Mutating a minibinder against an Akkermansia head-tail adaptor protein

The starting design is a 72-residue minibinder that lays its second and third helices against a helical stretch of its target, a head-tail adaptor protein from Akkermansia.

Starting design: SPETLRRLRILARRNGPFFELIVHAVDMFQHRPDFLRRLVGIVERAIAQEKDPQVRQDLIEAKRIIQEVIAQ

Target: MSLAGEIKKLLDLGDHEQEEAWGERVMVDGQECRGVFAPLEGWYEVELGGRVCKVQTSLRVRRKALKGVPAAGRKVVAVRSGRAFRIARVRDWAGDVALVLELSEV

Backbone model:
């Protein structure tokens, strides 16, 4: 295993622990998983479906929890609260450990 | 701390993906010295393998920063 791979293994373990401690049930493009919400450092605006939306929230989800990378414009729903979001951008986190979904609340 | 993460991010901008992983790990494990000590071990092996003196010096600085976080 490469040294980068060893760090990714630590991050995967720590991400799992954070998910257990602070994770919420979410529906990402109709797929149920757990993720950790956080305020987006440096919010921005983007055009989604012909309207300008504020992107102020991030959701980190283990890459293995999804059957693929969800497309921009797809929905995210926090199961407990019912809060709904649209995906503005998807970024890799720690190489390929997780995805960060940058979200605009509907 | 925000200051230590800022210092690590400077190194990552200068160097690339391996240092970005270090930033992520320190950010996640700020209150977990057990994980940070394992990270130090990995960085020490990276220092030993690195042939570019400038990158090696940046790895040494990253190790120093991680050890500062452990000490807090």
């Amino acid at each position: 295993m490469s040294l980068a791979g060893e760090i990714k293994k630590l991050l995967d373990l720590g991400d799992h622990e954070q998910e257990e401690a602070w994770g919420e049930r979410v529906m990402v493009d109709g797929q149920e998983c757990r993720g950790v919400f956080a305020p987006l450092e440096g919010w921005y605006e983007v055009e989604l479906g012909g309207r300008v939306c504020k992107v102020q929230t991030s959701l980190r989800v283990r890459r293995k929890a999804l059957k693929g990378v969800p497309a921009a414009g797809r929905k995210v729903v926090a199961v407990r609260s019912g809060r709904a979001f649209r995906i503005a951008r998807v970024r890799d986190w720690a190489g390929d450990v997780a995805l960060v979904l940058e979200l605009s609340e509907v | 701390s925000p200051e230590t993460l800022r210092r690590l991010r400077i190194l990552a901008r200068r160097n690339g993906p391996f240092f970005e992983l270090i930033v992520h790990a320190v950010d996640m494990f700020q209150h977990r010295p057990d994980f940070l000590r394992r990270l130090v071990g990995i960085v020490e092996r990276a220092i030993a393998q690195e042939k570019d003196p400038q990158v090696r010096q940046d790895l040494i600085e990253a190790k120093r920063i991680i050890q500062e976080v452990i000490a807090q």

From the binder's second helix, F18 and L21 cover target A4 and I7, while H24 and M28 meet target L11 and W93. In the following loop, F29 rests against target L10 and G14, and R32 forms a salt bridge with target E17. The third helix runs along target L3, E6, I7 and L10. All structures and binding effects here are computed rather than measured. Each round mutates the best binder so far, called the template.

1. What happens with F to L at position 35 and L to V at position 39? The design is predicted to bind better and becomes the template. These third-helix residues originally lean on target L10 and I7, respectively, whereas their smaller replacements only graze L10. Binder A25 also eases away from target L11, so the contacts do not explain the gain.

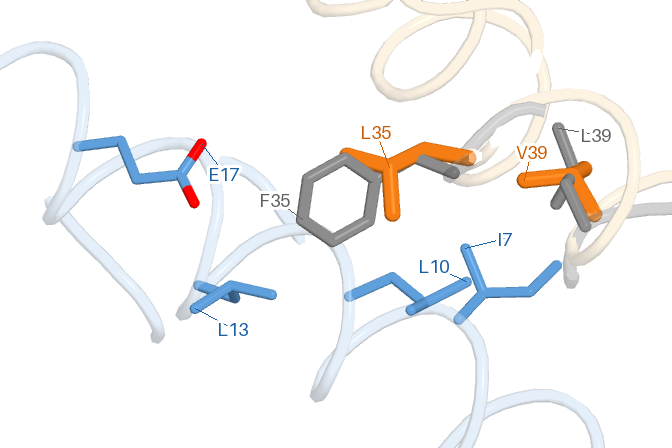
F to L at 35 and L to V at 39 near target I7 and L10, with old side chains gray, new ones orange and target residues blue. Here and below, any dashes link polar atoms that lie close in one sampled model; the description keeps to bonds found in a majority of the models.

2. How about H to W at position 24 with M to K at position 28? Predicted binding is much weaker, and the binder cannot be placed reliably. In the template, H24 hydrogen-bonds to target W93, and both residues lie against target L11 and W93. A bulky ring may crowd this largely nonpolar patch, or lysine's charge may be costly to bury there.

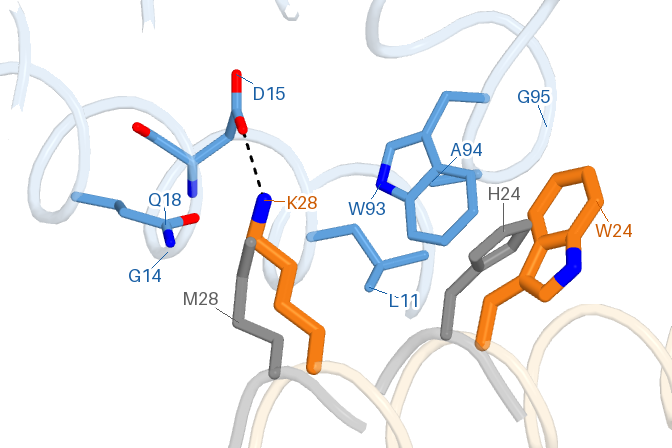
H to W at 24 and M to K at 28, with target L11, D15, Q18 and W93.

3. What comes of M to W at position 28 and A to L at position 46? The modelled interaction gets far weaker, with no dependable bound structure. Flexible M28 fits among target L11, G14, D15, Q18 and W93, while A46 just reaches target L3. Either larger side chain could exceed the available room.

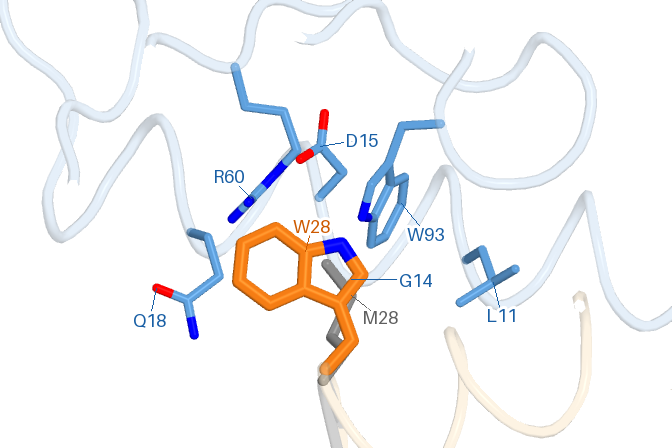
M to W at 28 among target L11, G14, D15, Q18 and W93.

4. What do A to V at position 25 and V to I at position 39 do? The design is predicted to bind worse. V25 makes fuller contact with target I7 and L11, as does I39 with target L10, but binder F29 loses target L11 and binder R38 loses target L10. The added bulk may gain its contacts at the neighbors' expense.

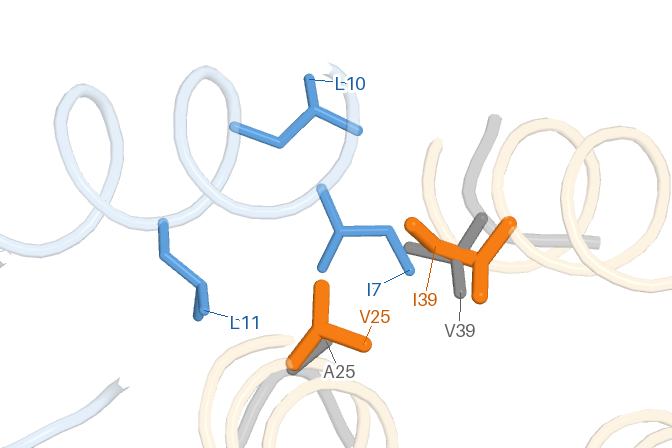
A to V at 25 and V to I at 39 beside target I7, L10 and L11.

5. How does H to E at position 24 fare alongside M to V at position 28? The pair is computed to be strongly unfavorable. E24 keeps the hydrogen bond to target W93, adds one to the backbone of target G95 and forms a salt bridge with target R60. However, V28 retains only target L11, and binder F29 loses target G14. The new polar contacts may not repay the lost packing.

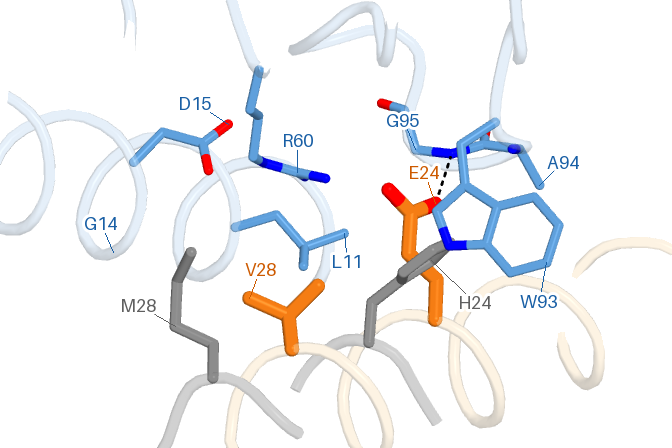
H to E at 24 and M to V at 28, with target L11, R60, W93 and G95.

6. What follows from I to V at position 22 and F to E at position 29? The design is predicted to bind far more weakly, and its placement is uncertain. Template I22 only brushes target I7, but F29 covers target L10, L11 and G14. Putting a carboxylate on that nonpolar surface is a plausible cause, though neither mutation is tested alone.

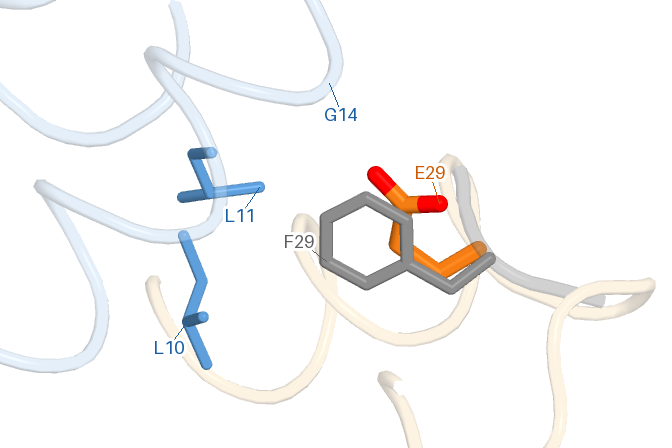
F to E at 29 beside target L10, L11 and G14.

7. What about L to E at position 35 with I to L at position 42? Predicted binding is weaker. L35 lightly touches target L10, whereas E35 finds no consistent partner. L42 keeps target E6 and I7 but loses L3, perhaps because leucine branches differently from isoleucine. Either loss of nonpolar contact could matter.

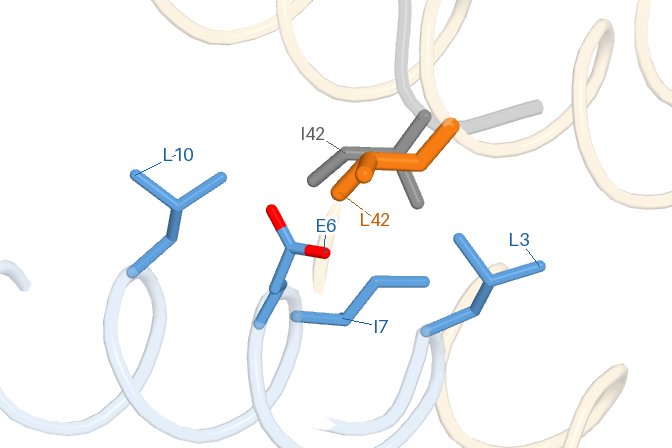
I to L at 42, with target L3, E6, I7 and L10.

8. What is the effect of F to G at position 18 and L to F at position 21? The modelled interaction gets stronger, and both mutations enter the template. G18 gives up most of the contact with target L3, A4 and I7, while F21 keeps leucine's partners and adds target L11 and G95. Binder I22 settles onto target I7, and binder A46 takes over from I42 and R45 against target L3. Removing one ring while adding another may let the helices reseat.

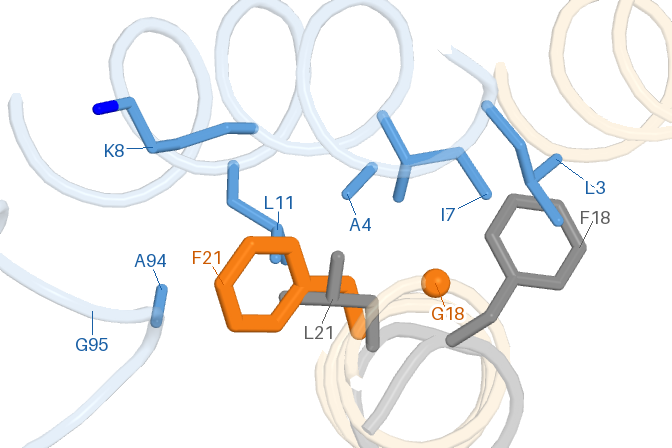
F to G at 18 and L to F at 21, with target L3, A4, I7, K8, L11 and A94.

9. How does the template respond to F to Y at position 21 and I to N at position 22? It is predicted to bind much worse, with no trustworthy arrangement on the target. Both original residues touch target I7, and F21 extends to target L11 and A94. The new hydroxyl and amide may lack hydrogen-bond partners in these greasy surroundings.

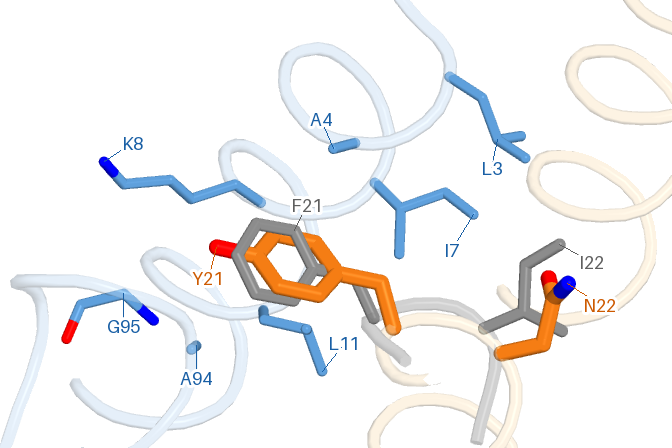
F to Y at 21 and I to N at 22 near target A4, I7, L11 and A94.

10. What results from R to Y at position 45 and A to M at position 46? Predicted binding is far weaker, and how the binder sits is unresolved. Tyrosine cannot reproduce the salt bridge from R45 to target E6, and methionine may be too long where alanine already meets target L3.

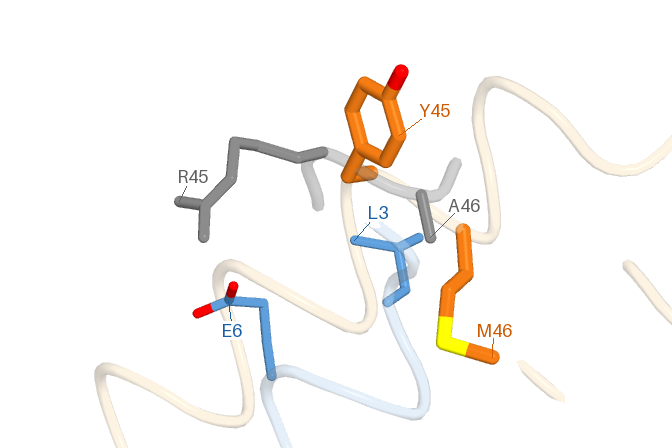
R to Y at 45 and A to M at 46 beside target L3 and E6.

11. And H to L at position 24 with I to H at position 42? The design is predicted to bind more tightly and becomes the template. L24 keeps histidine's contacts with target L11, W93 and A94, a nonpolar patch that may suit leucine better. H42 stays against target E6, a reasonable neighbor for a polar ring, but leaves target I7 and L10. The gain cannot be assigned to either mutation alone.

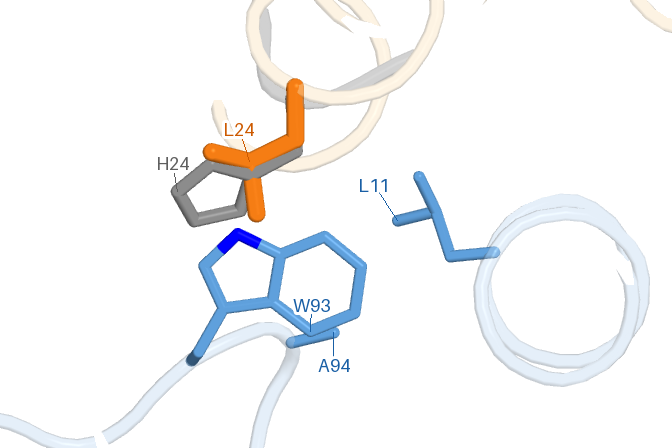
H to L at 24, with target L11, W93 and A94.

12. Where do A to L at position 25 and F to S at position 29 lead? They are computed to be highly unfavorable, leaving the bound arrangement in doubt. A25 sits just within reach of target I7 and L11, where leucine may wedge the surfaces apart. Serine is probably too small and polar to replace the F29 ring against target L10 and G14.

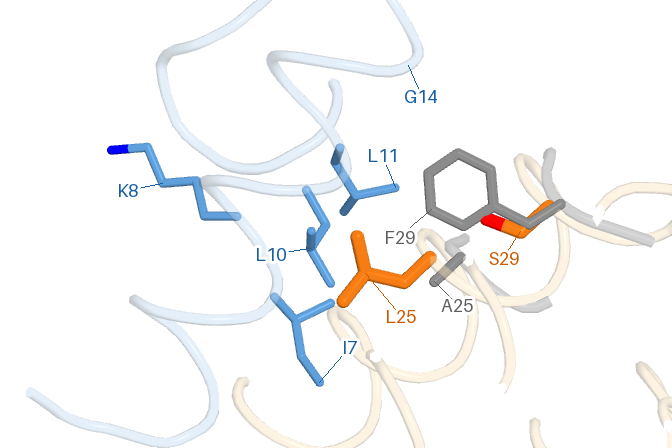
A to L at 25 and F to S at 29, overlaid on the template's pose near target I7, L10, L11 and G14.

13. What happens after I to W at position 22 and H to K at position 42? The modelled interaction gets much weaker. Yet W22 keeps target I7 and adds L3, while K42 gains target L10 and a salt bridge with target E6. Binder D27 also loses its close approach to the like-charged target E41. These apparently helpful changes leave the result unexplained.

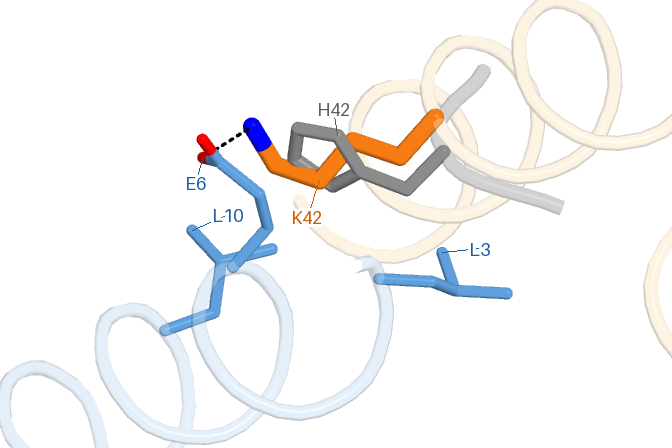
H to K at 42 beside target L3, E6 and L10.

14. How do R to K at position 38 and H to D at position 42 compare with the template? Predicted binding is about the same, and the template stays. K38 lies against target L10 much as arginine does. D42 still touches target E6, bringing negative charges together with no evident net cost for this pair of mutations.

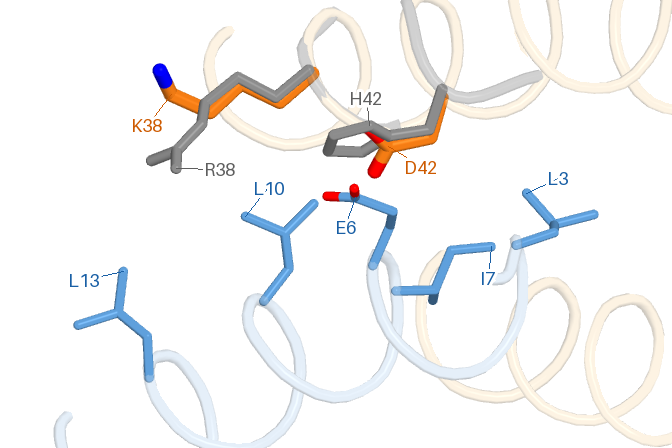
R to K at 38 and H to D at 42 near target E6 and L10.

15. What of P to Y at position 17 with R to K at position 32? The design is predicted to bind more weakly. Y17 makes fuller contact with target A4 than proline does, K32 keeps the salt bridge to target E17, and binder V39 gains target I7. The contacts offer no clear cause, though arginine's broader charged group may pair better with glutamate.

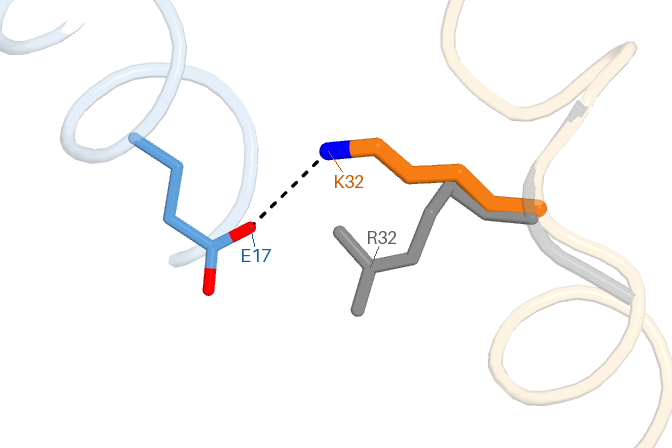
R to K at 32 beside target E17.

16. What do R to V at position 32 and R to F at position 38 bring? Predicted binding is much weaker. F38 still rests on target L10, but V32 has no lasting contact with the target, and binder M28 loses target Q18. Losing the salt bridge from position 32 to target E17 probably contributes.

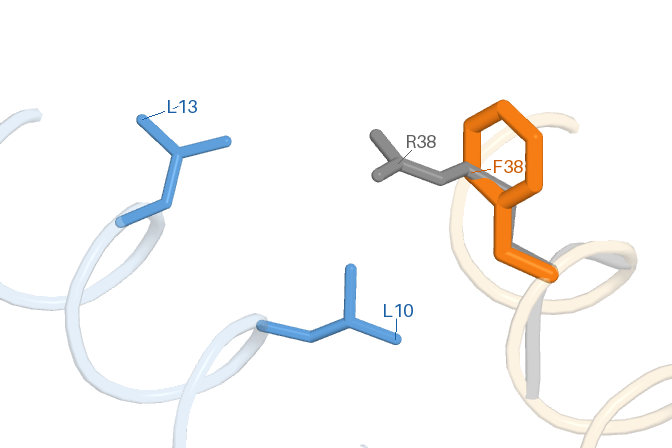
R to F at 38 beside target L10 and L13.

The best design is the template from round 11, which is predicted to bind far better than the start and has a confidently modelled interface. It carries G18, F21, L24, L35, V39 and H42 from rounds 1, 8 and 11.

Final design: SPETLRRLRILARRNGPGFEFIVLAVDMFQHRPDLLRRVVGHVERAIAQEKDPQVRQDLIEAKRIIQEVIAQ

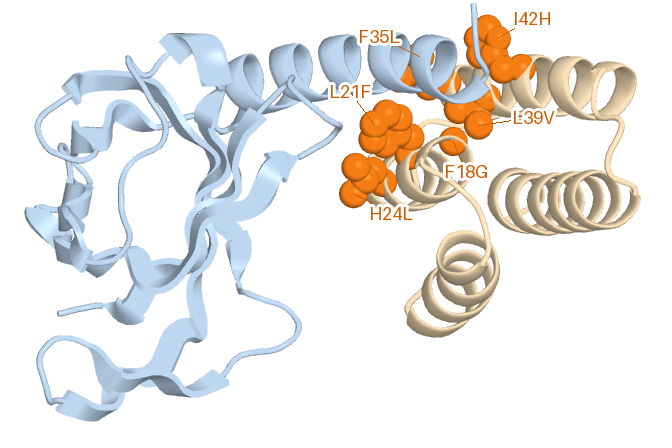
The final complex, with the target pale blue, the binder pale orange and side chains that differ from the start as orange spheres.

For this target, the predictions favor a nonpolar face on the binder's second helix and loop. That means phenylalanine at 21 against target A4, I7, K8, L11 and A94, isoleucine at 22 on target I7, leucine at 24 and flexible methionine at 28 around target W93, and phenylalanine at 29 over target L10 and G14. Around that face, they favor keeping binder R32 paired with target E17, and the final model also pairs binder R9 with target E41. On the third helix, a long arginine or lysine at 38 can cover target L10, and position 42 can be polar beside target E6.

The favored designs keep binder positions 25 and 46 small and accept smaller residues at 18, 35 and 39. The predictions discourage polar or charged replacements at 21, 22, 28 and 29, tryptophan at 22, 24 or 28, and adding bulk merely to gain contacts. Because every round changes two residues, each preference for a single position remains an inference.